A binder for this site on the 2'-5' oligoadenylate synthase from Archelosauria had to cover exposed leucines while accommodating the charged and polar side chains around them. All structures and binding effects described here were computed, not measured.

Target sequence: GSHMVKVQVKQLQGMSLTRKVHPSTTVWELKGEIEKEWCIPRYQQRLALQDNPSNLPALRDGDSLAAHGLFYDIVLLLLCTEPQEMEVLVKDSNKTTVYTVRPTDTVKQLKQQIYACQHVPVEQQRLTYETKELENHHTLEHYHVQPRSTIYLLLRLRGG

Starting binder, 64 residues: MPSPAMTKAEFEELFEKKSDDELERILRLVEQLSGDGGERISIRGFTINSEEFERIIREVRRSR

Predicted complex (target, then binder):
Amino acid sequence: GSHMVKVQVKQLQGMSLTRKVHPSTTVWELKGEIEKEWCIPRYQQRLALQDNPSNLPALRDGDSLAAHGLFYDIVLLLLCTEPQEMEVLVKDSNKTTVYTVRPTDTVKQLKQQIYACQHVPVEQQRLTYETKELENHHTLEHYHVQPRSTIYLLLRLRGG
Amino acid sequence: MPSPAMTKAEFEELFEKKSDDELERILRLVEQLSGDGGERISIRGFTINSEEFERIIREVRRSR
């Protein structure tokens, strides 16, 4: 509707972008627009108000602009973080194996590591995290996989 | 051809032009990153851990 707000996102080195969005837009969705424009993965983005009289902390991915009280035109500061390697635990019925990954790795890339180490073909691997099945084309950060958390490996029959 | 990576000196110069209010907001955001093992902050090819970033911001503020 007619209640759009203008959001300007600024990087420290001076680059900016502007989008008109509804206050119900989530921070995660806004980060998607930033990713499309600047090719910065959402996981690497940290956003905070530039003019912050209410002393709000960094904006949270799962909350809308409205949930942060942002019903007016705003300027956000963007800081970018470098992806850090992290360890994840991959547990099957027999054992737990540790893998070093980056949050920006895709699920398929993790399955390729599991294949290299445990010799389970990628097509036979079903990975779940916090009850969700991990899809090959999504990144680990898409599922908010945490360092040293457990991903469960189940085998599925090839072809069927 | 991509731009050359930012030098440490260029990185420090970014903050000399910013107001004290802007520096405070940047500092608060960086402090949130420092709490659990420090993420590395990246700006155009220059990377720095969050603790060293905080130190630079505080030094810029003190020099005013």
């Amino acid at each position: 509707g007619s209640h759009m707000v203008k959001v300007q996102v600024k990087q420290l080195q001076g680059m900016s972008l502007t989008r008109k969005v509804h206050p119900s837009t989530t921070v995660w969705e806004l980060k998607g627009e930033i990713e499309k424009e600047w090719c910065i993965p959402r996981y690497q983005q940290r956003l905070a108000l530039q003019d912050n009289p209410s002393n709000l902390p960094a904006l949270r991915d799962g909350d809308s602009l409205a949930a942060h009280g942002l019903f007016y035109d705003i300027v956000l500061l963007l800081l970018c973080t470098e992806p850090q390697e992290m360890e994840v635990l991959v547990k099957d019925s027999n054992k737990t194996t540790v893998y070093t990954v980056r949050p920006t790795d895709t699920v398929k890339q993790l399955k390729q590591q599991i294949y290299a180490c445990q010799h389970v073909p990628v097509e036979q691997q079903r990975l779940t995290y916090e009850t969700k099945e991990l899809e090959n084309h999504h990144t680990l950060e898409h599922y908010h996989v945490q360092p040293r958390s457990t991903i469960y490996l189940l085998l599925r029959l090839r072809g069927g | 051809m991509p731009s050359p990576a930012m030098t440490k000196a260029e990185f420090e110069e970014l903050f000399e032009k910013k107001s004290d209010d802007e520096l405070e907001r940047i500092l608060r955001l960086v402090e949130q990153l420092s709490g659990d093992g420090g993420e590395r902050i990246s700006i155009r090819g220059f990377t720095i851990n969050s603790e060293e970033f905080e130190r630079i911001i505080r030094e810029v503020r003190r020099s005013r």

Each mutant was made from the baseline, the best design up to that point, and compared with it.

With L29→M, E39→M and R44→Q, the binder was predicted to bind more avidly. In helix 2, L29 had touched target A48 and L79; the longer, flexible methionine also reached target L47, L77 and L78. In the loops, M39 gave up a salt bridge to target R46, and Q44 gained contact with target Q13. Broader nonpolar coverage may have outweighed the lost charge pair, and all three swaps entered the baseline.

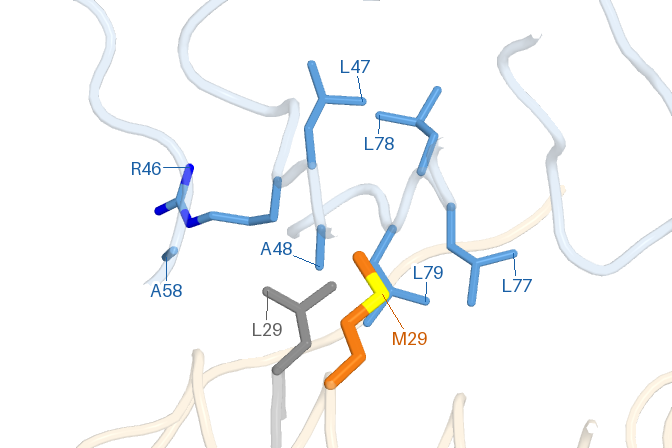
L29→M is shown against target A48, L77 and L79, with the old side chain gray, the new one orange and target residues blue. The close-ups each come from a single predicted structure, whose polar contacts are dashed; the text follows the consensus of the predictions, so the two can differ.

The L14→F, R25→Y and I43→F mutant was a far worse binder in the prediction. Y25 in helix 2 lost arginine's hydrogen bond to the target Q50 backbone, though it reached target L77. F14 still met target Q13 and F43 target L12, but binder F15 left target L12, and binder M29 left target L47 and A48. The three rings may have disturbed the fit.

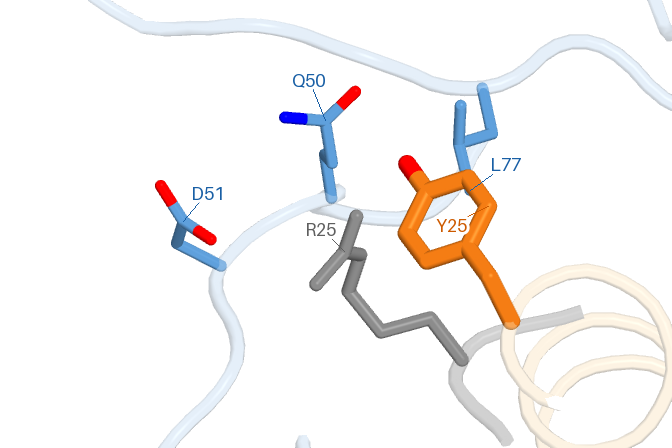
R25→Y is shown with target Q50, D51 and L77.

The I26→F mutant was modelled to engage the target about as strongly as the baseline and was not kept. This helix 2 position had touched target L12, and the ring added target L77 and L79, so more contact did not by itself improve the prediction.

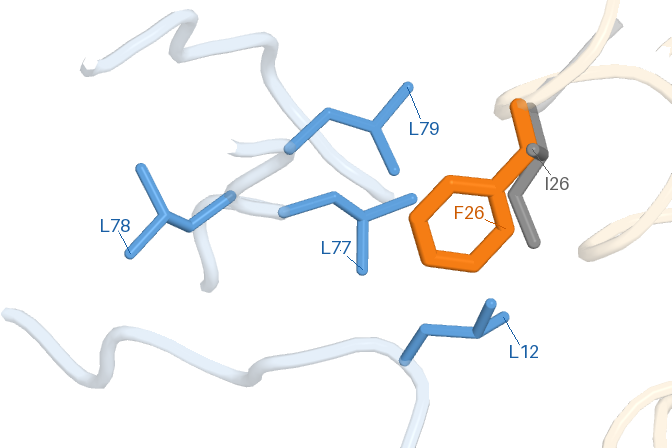
I26→F is shown with target L12, L77 and L79, the old binder overlaid on the new pose.

Under F53→E, predicted affinity fell steeply. F53 in helix 3 had rested on target L12, whereas the mutant could not be placed reliably. A charge probably suited this nonpolar spot poorly, and may also have unsettled the binder's fold.

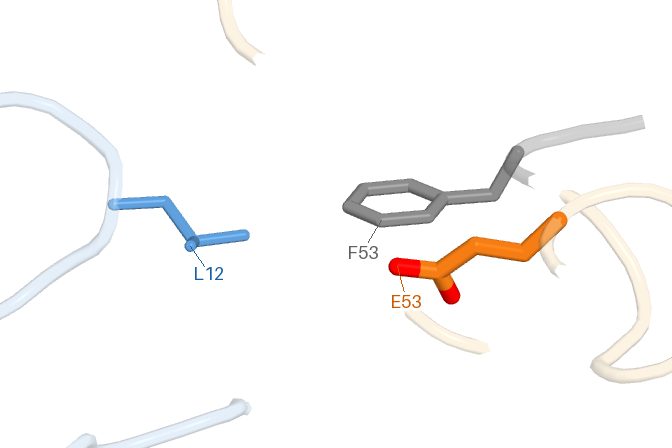
F53→E is shown with target L12.

The R25→Y, M29→D and Q44→T mutant was expected to bind much less avidly. Y25 again lost the hydrogen bond to target Q50, and T44 scarcely reached target Q13. D29 retained only target A48 of methionine's partners, suggesting that a short, charged side chain could not cover the leucines.

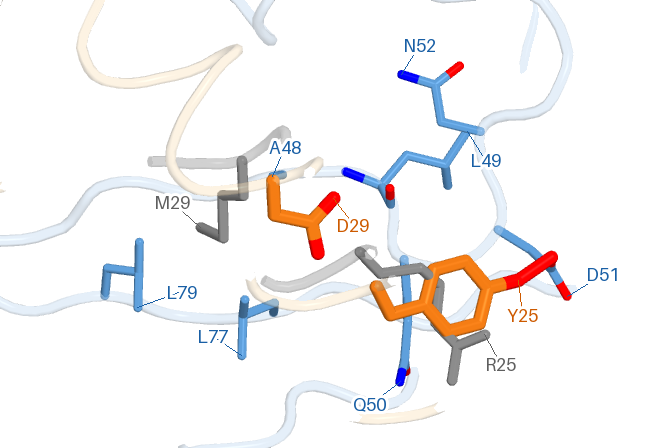
M29→D and R25→Y are shown with target A48, Q50, D51 and L79.

R25→V gave a better predicted binder and was carried forward. Valine exchanged arginine's hydrogen bond and packing at target Q50 for contact with target L77, while binder L14 and K18 settled against target L12. A compact nonpolar group plausibly let helix 2 seat better, at less cost in shed water.

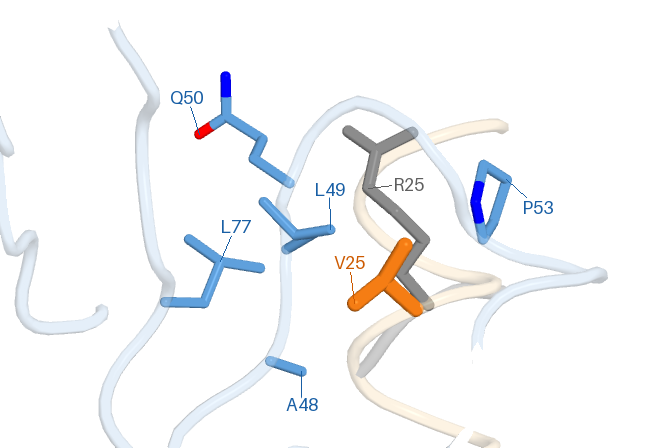
R25→V is shown with target Q50 and L77, the old binder overlaid on the new pose.

With D21→Q, D36→E and I41→V, the binder engaged the target more strongly in the model. Neither helix 2 aspartate had held a steady contact. Q21 now hydrogen-bonded to target D51, and the longer E36 formed a salt bridge with target R46. In strand 1, V41 only grazed target C80 and T81, as isoleucine had. The polar pairs offered a likely, though not isolated, explanation, and all three swaps were kept.

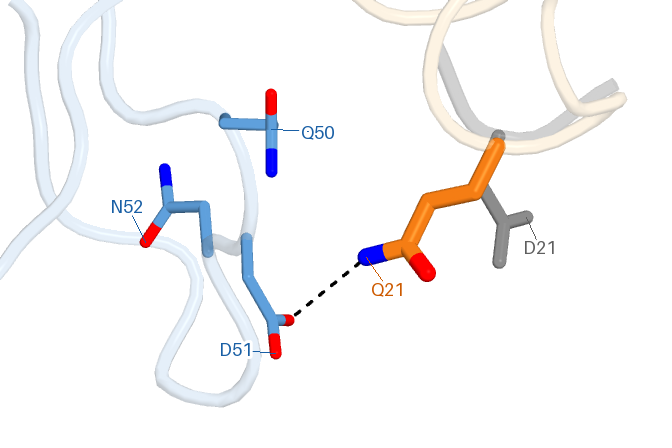
D21→Q is shown with target Q50, D51 and N52.

Under M6→F, V30→Y and E36→G, computed affinity dropped sharply. F6 lost a faint loop contact with target Q13, and Y30, like valine, only brushed target L79. G36 abolished the salt bridge to target R46 and may have loosened helix 2. Binder F53 also left target L12.

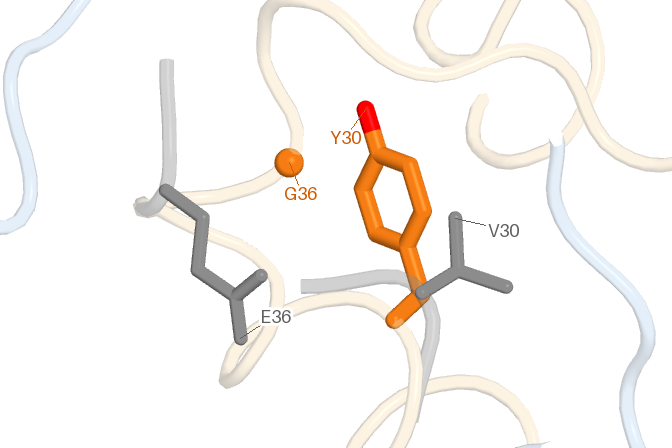
E36→G and V30→Y are shown with the old binder overlaid on the new pose and no target residue close enough to draw.

The M29→E, L33→I and F53→W mutant was predicted to bind far less avidly. I33 preserved leucine's contacts with target R46 and T81, and W53 kept target L12 while adding target L79. E29, like aspartate earlier, touched only target A48, again suggesting that a carboxylate was a poor cover for this patch.

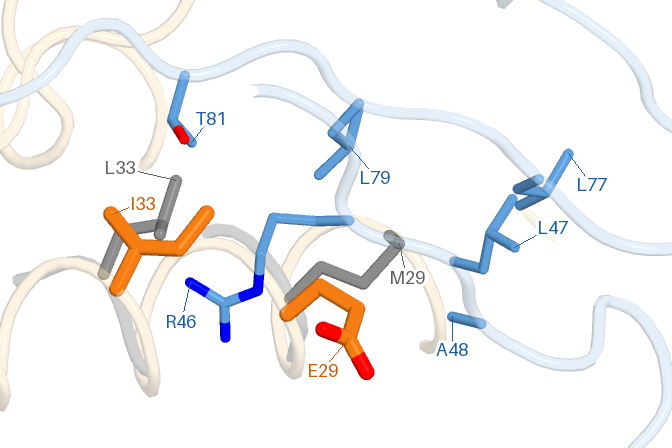
M29→E and L33→I are shown with target R46, A48, L79 and T81.

L14→I made a much worse binder in the model. Leucine in helix 1 had lain against target L12 and Q13, whereas its isomer barely reached target L12. Binder M29 also lost target L77. Branching nearer the backbone apparently spoiled the fit, despite a new salt bridge between binder E22 and target K10.

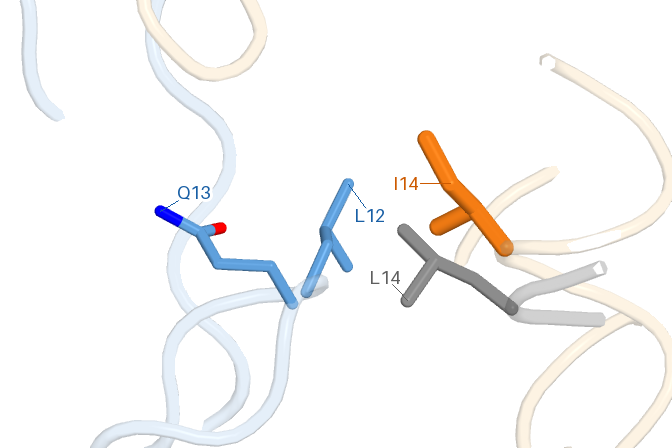
L14→I is shown with target L12 and Q13.

The M29→H, R40→Q and S42→E mutant was computed to engage the target less strongly. H29 kept methionine's partners except target L77, which binder V25 also lost. In strand 1, Q40 and E42 preserved backbone hydrogen bonds to target E82 and C80, respectively, but E42 brought a like charge near target E82. Repulsion and an uncovered leucine may both have contributed.

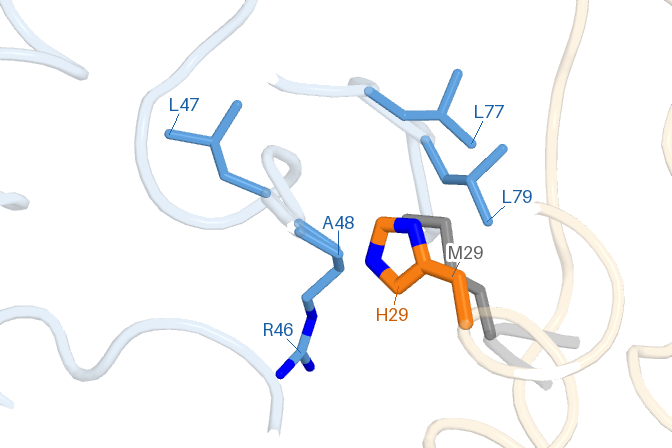
M29→H is shown with target R46, A48, L77 and L79.

Under L14→N, K18→V and F53→A, predicted affinity declined greatly. All three original side chains had lain against target L12. N14 instead made a hydrogen bond to target Q13 through its backbone, V18 in the loop lost lysine's hydrogen bond to the target L12 backbone, and A53 made no lasting contact. Stripping the cover from this leucine was the probable cause.

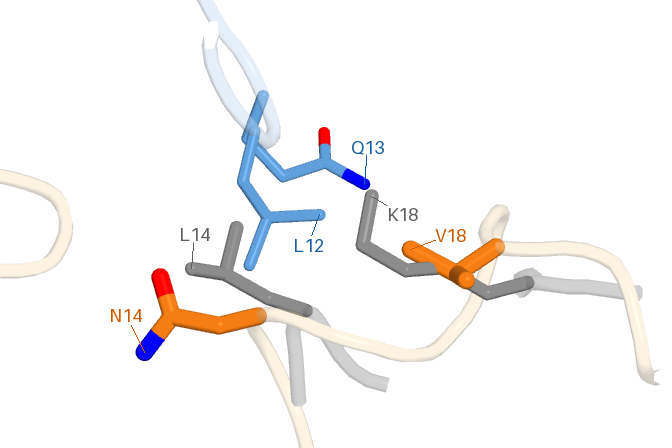
L14→N and K18→V are shown with target L12 and Q13, the old binder overlaid on the new pose.

The V25→F, L33→P and I43→K mutant was expected to bind far less avidly. No dependable complex emerged to compare with the old contacts at target L77, R46, T81, L12 and Q13. Added bulk, a proline within helix 2 and a charge beside target L12 were each possible causes.

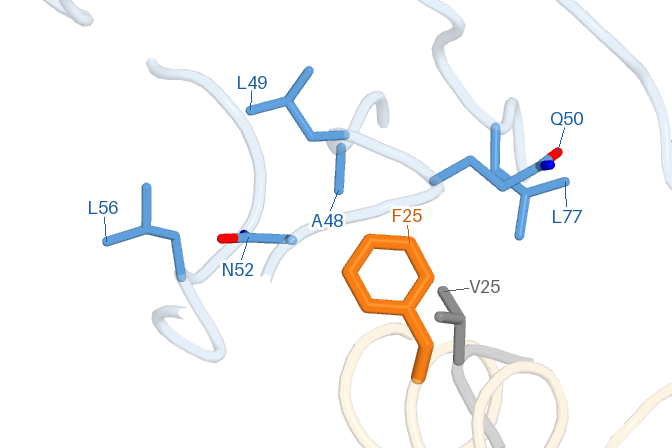
V25→F is shown with target A48, Q50 and L77.

S42→L gave about as good a predicted binder as the baseline and was not retained. Leucine kept serine's backbone hydrogen bond to target C80, consistent with this position binding through its main chain.

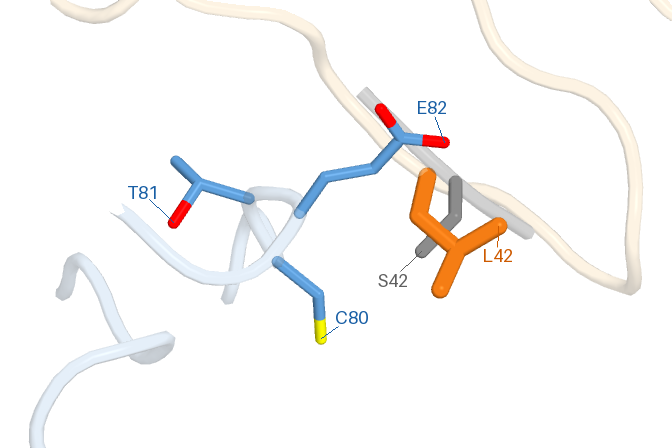
S42→L is shown with target C80, T81 and E82.

With E36→H, R40→S and I43→P, modelled engagement was much weaker. H36 lost the salt bridge to target R46. S40 kept the backbone bond to target E82 but not the packing against it. P43 retained target Q13 but lost target L12 and, lacking a backbone NH, may have distorted strand 1.

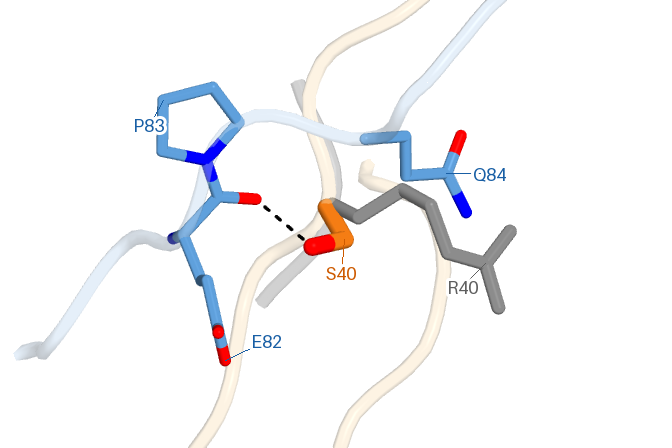
R40→S is shown with target E82, P83 and Q84, the old binder overlaid on the new pose.

Under F15→Y, K18→Y and V41→A, computed affinity fell far below the baseline's. F15 and K18 had both met target L12, while V41 had been marginal at the interface. The mutant's placement was too uncertain for contacts to explain the loss, though crowding around target L12 was possible.

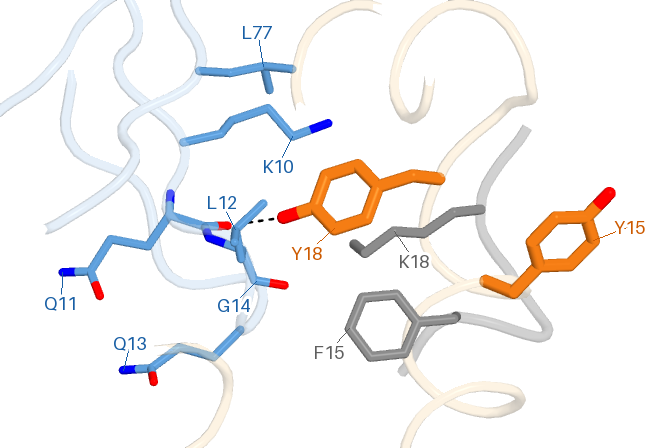
K18→Y and F15→Y are shown with target K10, L12 and Q13.

The K18→N mutant was predicted to bind much less avidly. Asparagine kept the hydrogen bond to the target L12 backbone but no longer lay against that residue, and binder L14 lost it too. Lysine's long aliphatic stem therefore seemed to supply something the hydrogen bond alone could not.

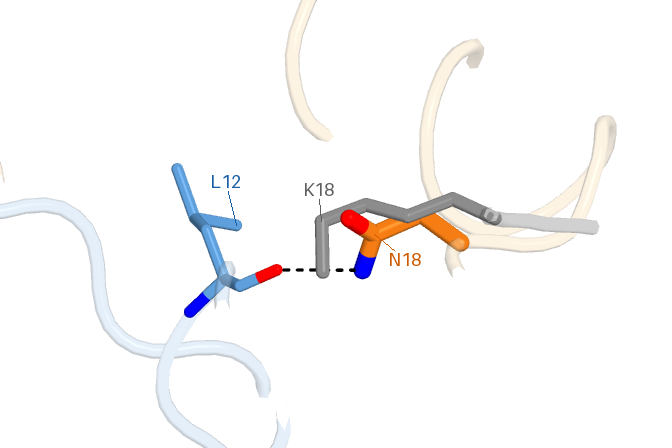
K18→N is shown with target L12, the old binder overlaid on the new pose.

The best design carried D21→Q, R25→V, L29→M, D36→E, E39→M, I41→V and R44→Q. It was predicted to bind far better than the start, with a confidently modelled interface.

Final binder: MPSPAMTKAEFEELFEKKSDQELEVILRMVEQLSGEGGMRVSIQGFTINSEEFERIIREVRRSR

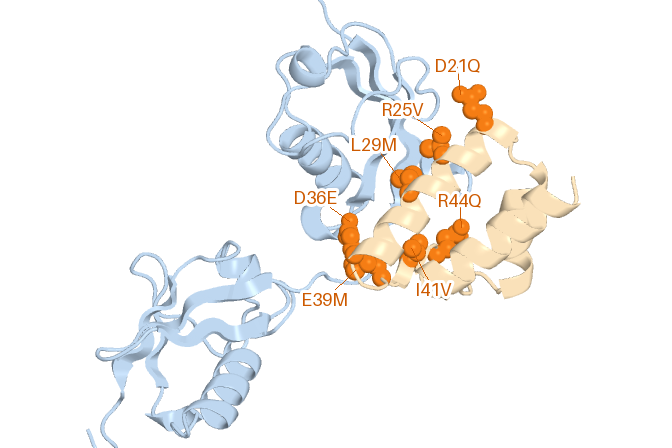
The final complex is shown with the target pale blue, the binder pale orange and side chains differing from the start as orange spheres.

The predictions favored enclosing target L12 with nonpolar side chains, here binder L14, F15, I26, I43 and F53 together with the stem of K18. Over target A48, L77 and L79, they favored a flexible nonpolar residue such as M29, with a compact one such as V25 alongside. At the rim, the preferred design paired binder Q21 with target D51 and binder E36 with target R46, while the backbone of binder positions 40 and 42 bonded to target E82 and C80. The predictions disfavored glutamate at binder position 53, isoleucine at 14 and asparagine at 18. On the weaker evidence of combined swaps, they also argued against acids at 29 or 42, aromatic rings at 25, and proline within helix 2 or strand 1.